# Fitting a Minibinder to Cas2

The target is the CRISPR-associated endoribonuclease Cas2 from Burkholderiales, and the binder has 80 residues.

Target sequence: MSQHATAQWLVTYDIADPRRLSRLFKYLKKNGVPVQYSVFLVEASAIRMAAMMVQIDSIIHPQADDVRAYCLPDTLWQATLGKSILPADTLPGNDFLLR

Starting design: NNSGEPPSLKEIIRAAQVIARYYREKGLEGSGPLSQEEIRRVLEENGYNPDAQSELIEDLSDLNYKQVMKYVKLLKEMEQ

Folding the sequences together gives this model.
Amino acid sequence: MSQHATAQWLVTYDIADPRRLSRLFKYLKKNGVPVQYSVFLVEASAIRMAAMMVQIDSIIHPQADDVRAYCLPDTLWQATLGKSILPADTLPGNDFLLR
Amino acid sequence: NNSGEPPSLKEIIRAAQVIARYYREKGLEGSGPLSQEEIRRVLEENGYNPDAQSELIEDLSDLNYKQVMKYVKLLKEMEQ
């Protein structure tokens, strides 16, 4: 895959401090959509995601917090069960197979 | 360069290093991020096509010097 091609990423986090959590959440809302508690979906190239991870690094505490980014494959299968925490169609411009 | 293709990861790393060097040469390590216009000019002066590097320019304009250095480190890790 080209490192310049836009891809979809799951960015997951576990932040120990409420103020850092609020700052990280605000940052991630500018760049993606929440899909579950502590999980965002972000559309970005790998180069752009690296820049975002640098910005996130300035927000978090390295001994207390955990942030990870996973590049999703182009052919993503997903399934959902139970009550949705977020509204349907949380991904602007893209439709996943929900339900 | 002026090809229609996106720059290689190695070219992006070298361009980012040019910007990091500019911070040091101008004594801007303690300043905020450079503007996109400044970054474009510095890259052009160093033989890069700023239009081919538009994504890098956007990304760098949000980073201060210390963050640029971390960015270069991450990009190098991607190369491996």

The binder's third and fourth helices rest against a target helix that includes Ile47, Arg48, Ala50, Ala51 and Val54. Binder Glu58 and Asp59 form salt bridges with target Arg48, and binder Lys70 with target Asp57. Nearer the binder's N-terminus, Pro6, Pro7 and Ile12 touch target His4.

All structures and binding outcomes here are computed, not measured. Each variant is built from and compared with the incumbent, the best design so far. Substituted positions always belong to the binder.

## 1. L9M

Is the L9M variant a stronger binder than the starting design?

Prediction: Yes, stronger. In helix 1, Leu9 only grazes target Gln3 and Ile47. Methionine packs against both, probably through its longer reach, and binder Glu55 also meets Ile47. This variant becomes the incumbent.

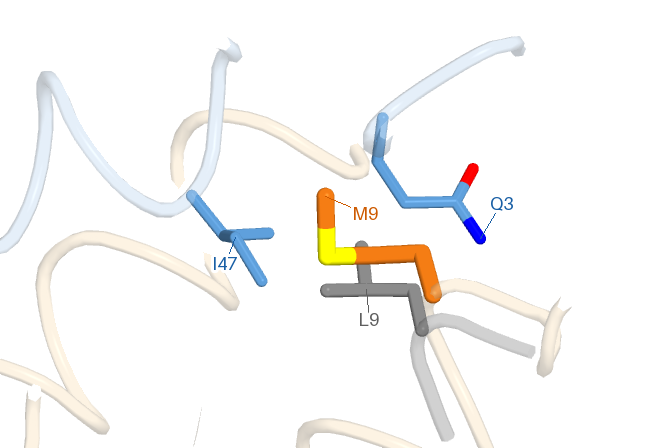
L9M beside target Gln3 and Ile47, with the old side chain gray, the new one orange and target residues blue. Here and below, any dashes link polar atoms that lie close in one sampled model; the text counts only contacts that most of the models share.

## 2. Y71E + L75M

Does Y71E + L75M show enhanced affinity over the incumbent?

Prediction: No, greatly diminished. In helix 4, Tyr71 covers target Ala50, Ala51 and Val54 and hydrogen-bonds to the Ile47 backbone, while Leu75 touches Ile47. The variant has no reliable docked structure. Charge on this nonpolar patch is a plausible cause.

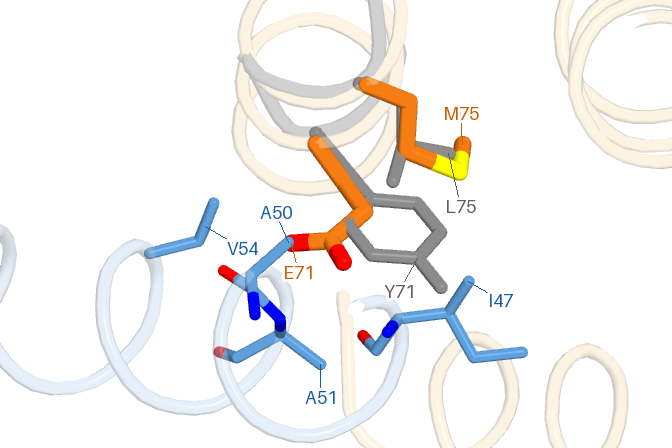
Y71E + L75M, laid onto the earlier design's pose, with target Ile47, Ala50, Ala51 and Val54.

## 3. I12V + Y71L

Does I12V + Y71L tend to improve or spoil binding?

Prediction: It seems to do neither. Val12 keeps target Ile47 but loses His4. Leu71 still covers target Ala50 and Ala51, without Val54 or the hydrogen bond. These smaller hydrophobic residues apparently suffice, though the incumbent stays.

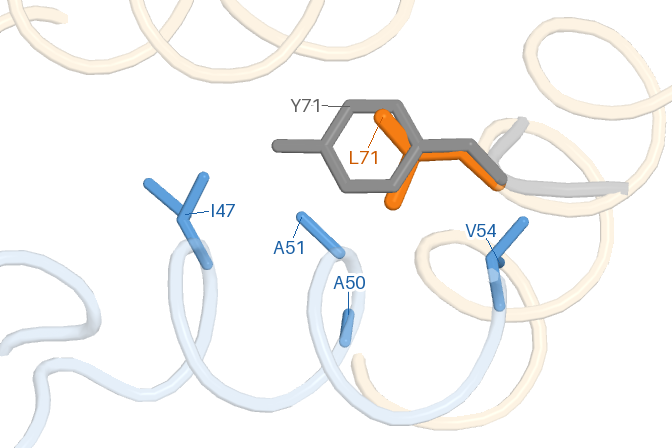
Y71L with target Ile47, Ala50, Ala51 and Val54.

## 4. D59Y + L63M

Following D59Y + L63M, how does binding compare with the incumbent's?

Prediction: It binds better. In helix 3, Tyr59 gives up aspartate's salt bridge to target Arg48 but packs on Ile47 as well as Arg48 and Ala51. Loop residue 63 shifts from target Gln55 to Ala51 and Val54. Broader nonpolar coverage may outweigh the lost charge pair. Both substitutions carry forward.

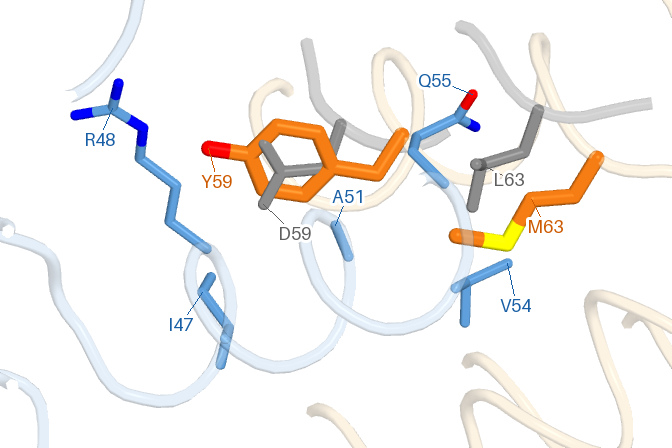
D59Y + L63M with target Ile47, Arg48, Ala51, Val54 and Gln55.

## 5. E55M + L75T

Is E55M + L75T a stronger binder than the incumbent?

Prediction: No, much weaker. Binder Glu55 and Leu75 both touch target Ile47, and Leu75 also touches Ala50. With no dependable pose for the variant, contacts cannot show which substitution is responsible.

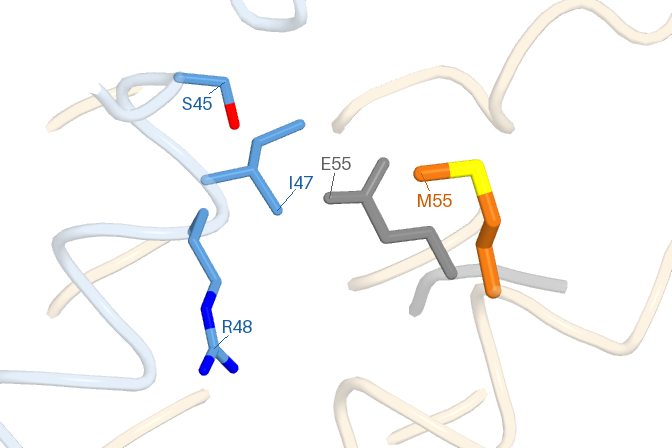
E55M with target Ser45, Ile47 and Arg48.

## 6. E55D + Y59L

Does E55D + Y59L show enhanced affinity?

Prediction: No, diminished. The shorter Asp55 hardly reaches target Ile47. Leu59 keeps tyrosine's partners, but binder Met63 loses target Val54. Thinner packing may be the cost, despite a salt bridge between binder Glu58 and target Arg48.

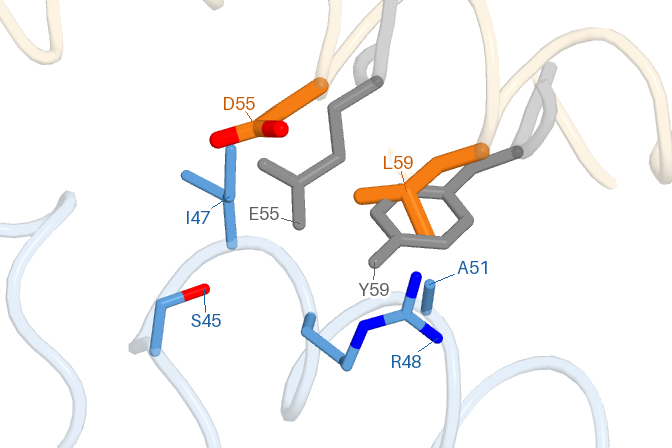
E55D + Y59L with target Ser45, Ile47, Arg48 and Ala51.

## 7. Y59R

Does Y59R tend to improve or spoil binding?

Prediction: It tends to spoil it badly. Of tyrosine's packing, arginine retains only target Ala51, and it brings positive charge close to target Arg48. Repulsion probably compounds the loss of Ile47.

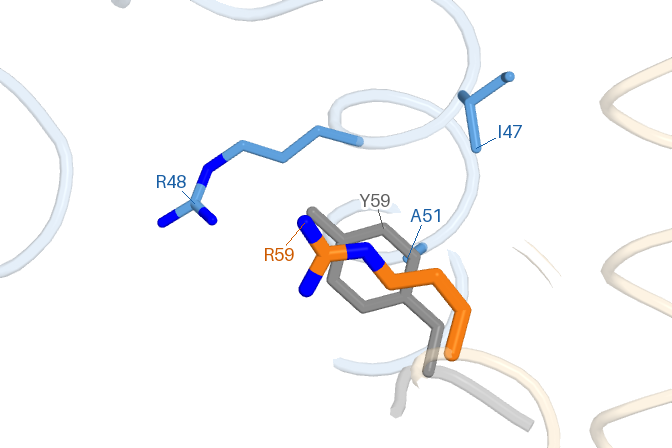
Y59R with target Ile47, Arg48 and Ala51.

## 8. L74N + M78L

Following L74N + M78L, how does binding compare?

Prediction: It binds worse. In helix 4, Asn74 trades packing on target Met53 for contact and a backbone hydrogen bond with Ala50. Met78 spans target Trp9, Ala46, Met49 and Ala50, whereas leucine reaches only Ala46. The new bond seems poor compensation for that hydrophobic contact.

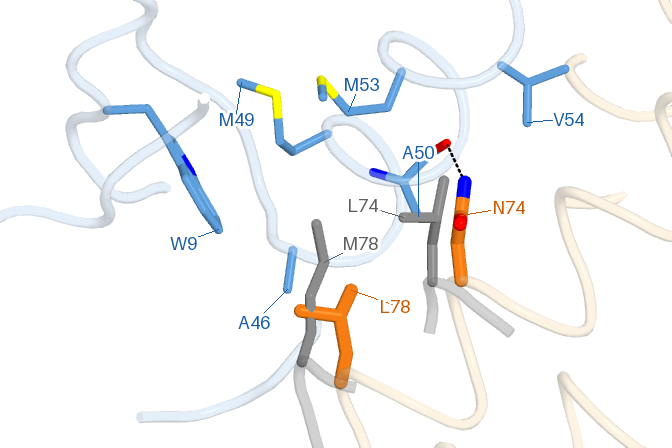
L74N + M78L with target Trp9, Ala46, Met49, Ala50, Met53 and Val54.

## 9. I12E

Is I12E a stronger binder than the incumbent?

Prediction: No, weaker. Glutamate hydrogen-bonds to target His4 but abandons isoleucine's packing on target Ile47, suggesting that nonpolar contact is worth more here.

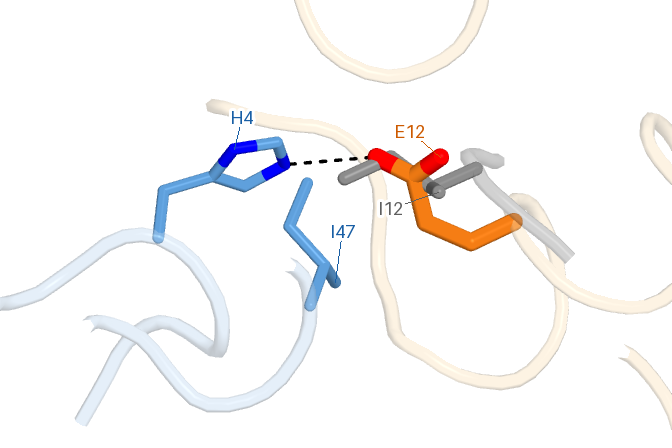
I12E with target His4 and Ile47.

## 10. Y59V + Q67W

Does Y59V + Q67W show enhanced affinity?

Prediction: No, diminished. Val59 keeps tyrosine's partners, and Trp67 in helix 4 extends from target Val54 to Gln55 and Ser58. Binder Glu55 gains a salt bridge to target Arg48. However, binder Met9 and Leu75 lose target Ile47, and Met63 loses Val54, which may outweigh the gains.

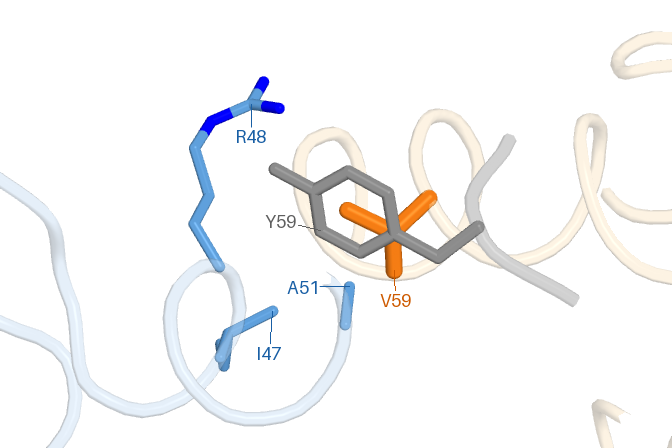
Y59V with target Ile47, Arg48 and Ala51.

## 11. K70R

Does K70R tend to improve or spoil binding?

Prediction: It seems to do neither. Arginine loses lysine's contact with target Val54 but preserves the salt bridge to Asp57, so either positive residue appears adequate. Lysine stays.

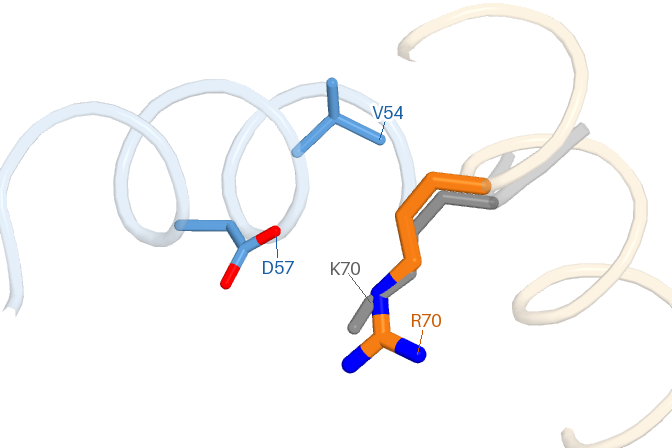
K70R with target Val54 and Asp57.

## 12. E55S + Y59V

Following E55S + Y59V, how does binding compare?

Prediction: It binds far worse. Ser55 makes no lasting contact, and Val59 touches only target Arg48 and Ala51. Binder positions 9, 55, 59 and 75 all lose target Ile47, probably leaving it too exposed.

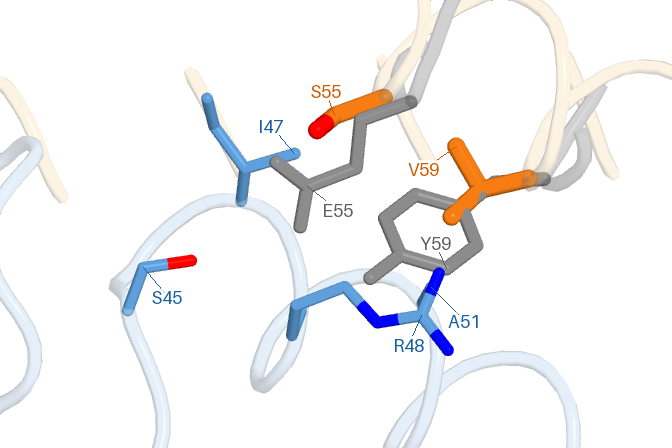
E55S + Y59V with target Ser45, Ile47, Arg48 and Ala51.

## 13. Y71V + L75V

Is Y71V + L75V a stronger binder than the incumbent?

Prediction: No, much weaker. Val71 merely brushes target Ile47, Ala50 and Val54, while Val75 keeps Ile47 but loses Ala50. Valine may be too short to fill the space over the target's small alanines.

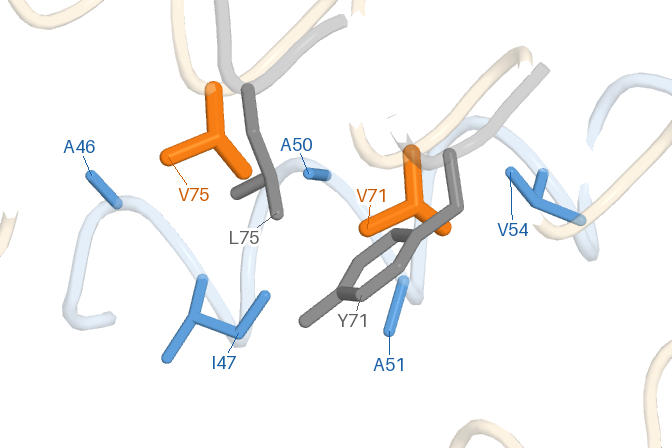
Y71V + L75V with target Ala46, Ile47, Ala50, Ala51 and Val54.

## 14. Y71L

Does Y71L alone show enhanced affinity?

Prediction: No, comparable. Leucine packs on target Ala50 and Val54 without tyrosine's hydrogen bond to the Ile47 backbone. Neither that bond nor the ring seems essential. The incumbent is unchanged.

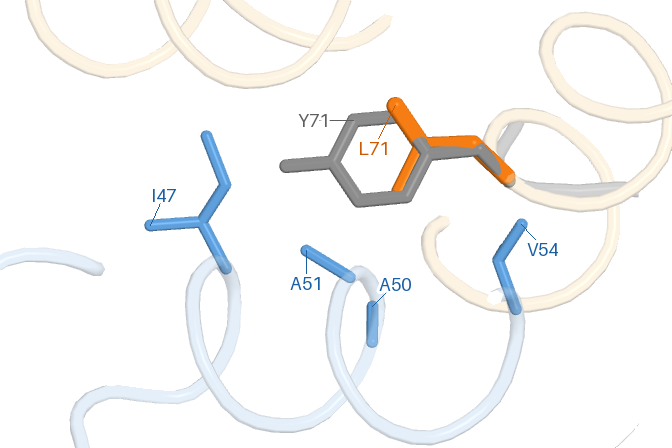
Y71L with target Ile47, Ala50, Ala51 and Val54.

## 15. M9H + E55N

Does M9H + E55N tend to improve or spoil binding?

Prediction: It tends to spoil it. His9 leaves target Ile47 to hydrogen-bond with Gln3, and Asn55 only skims Ile47. Reduced cover of Ile47 is a possible cause, with neither substitution isolated.

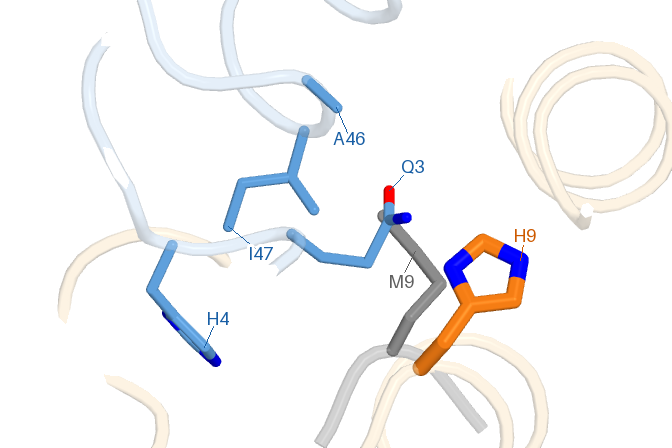
M9H with target Gln3, His4, Ala46 and Ile47.

## 16. M9K + Y71Q

Following M9K + Y71Q, how does binding compare?

Prediction: It binds far worse. Lys9 loses target Ile47 and finds no stable partner. Gln71 hydrogen-bonds to the backbone of target Ile47 and Ala51 but loses Val54. Polar side chains appear ill suited to this hydrophobic surface.

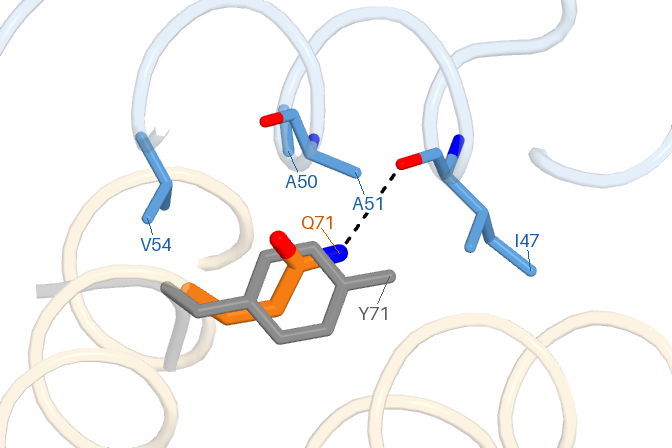
Y71Q with target Ile47, Ala50, Ala51 and Val54.

## 17. Y71M + L74I

Is Y71M + L74I a stronger binder than the incumbent?

Prediction: Yes, stronger. Met71 covers target Ala50, Ala51 and Val54 without the hydrogen bond. Ile74 adds Ala50 and Val54 to leucine's contact with Met53. Binder Leu56 meets target Ile47 as Met9 and Leu75 leave it. The pair probably fits the helix more closely, and both carry forward.

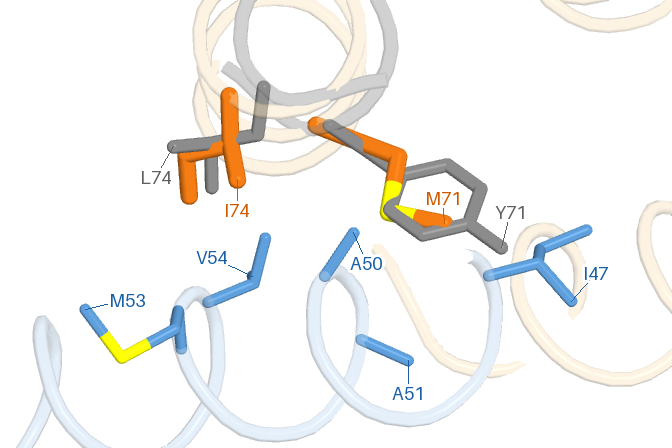
Y71M + L74I with target Ile47, Ala50, Ala51, Met53 and Val54.

## 18. I12Y + Q67Y

Does I12Y + Q67Y show enhanced affinity?

Prediction: No, diminished. Tyr12 keeps target Ile47 and adds a hydrogen bond to His4. Tyr67 keeps target Val54 and adds Ser58. These contacts do not explain the decline.

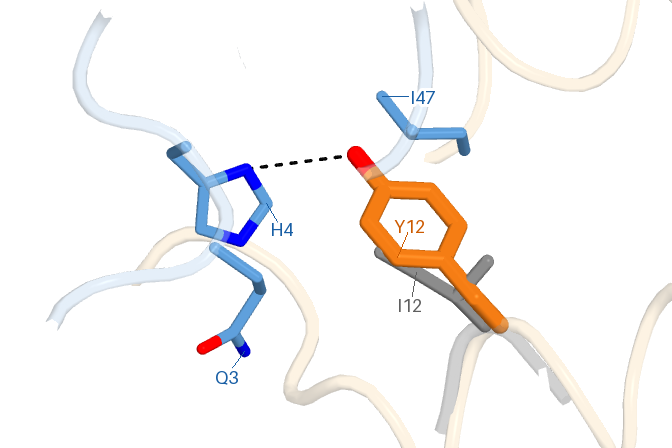
I12Y with target Gln3, His4 and Ile47.

## 19. M9A + M78F

Does M9A + M78F tend to improve or spoil binding?

Prediction: It seems to do neither. Ala9 still touches target Gln3, and Phe78 matches methionine's contacts with target Trp9, Ala46, Met49 and Ala50. Preserved packing may explain the tie, and the incumbent stays.

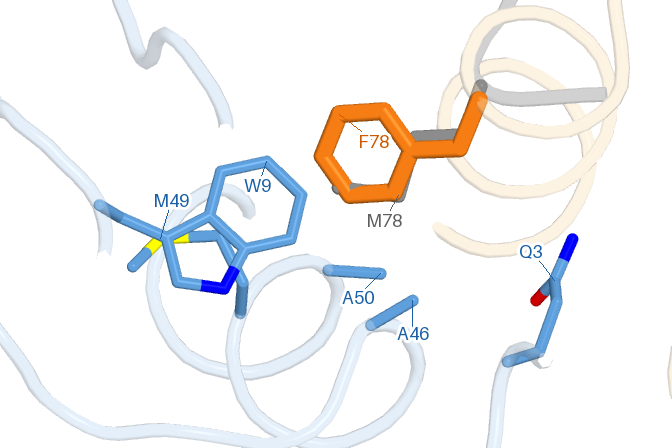
M78F with target Gln3, Trp9, Ala46, Met49 and Ala50.

## What the target wants

The best design carries L9M + D59Y + L63M + Y71M + L74I. It has a confidently modelled interface and is predicted to bind far better than the start.

Final design: NNSGEPPSMKEIIRAAQVIARYYREKGLEGSGPLSQEEIRRVLEENGYNPDAQSELIEYLSDMNYKQVMKMVKILKEMEQ

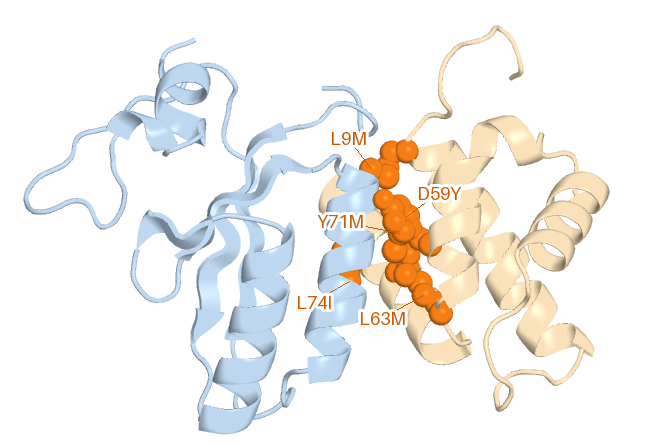
The final complex, with the target pale blue, the binder pale orange and side chains that differ from the start as orange spheres.

The predictions favor hydrophobic coverage of the target helix. Binder Met63, Met71 and Ile74 share the patch formed by target Ala50, Ala51, Met53 and Val54. Position 71 accepts tyrosine, leucine or methionine, and position 78 suits methionine or phenylalanine reaching target Trp9 and Met49.

Around target Ile47, they favor binder Tyr59, a compact nonpolar residue at 12, and retaining Glu55. Methionine helps at 9 initially but later appears replaceable. Keep Leu75 beside target Ala50, and lysine or arginine at 70 opposite target Asp57.

The predictions disfavor arginine at binder position 59, beside target Arg48, and trading nonpolar packing for hydrogen bonds. Variants with a polar or short residue at 71, a smaller residue at 59 or an aromatic at 67 also fare worse, although those substitutions always come paired with another.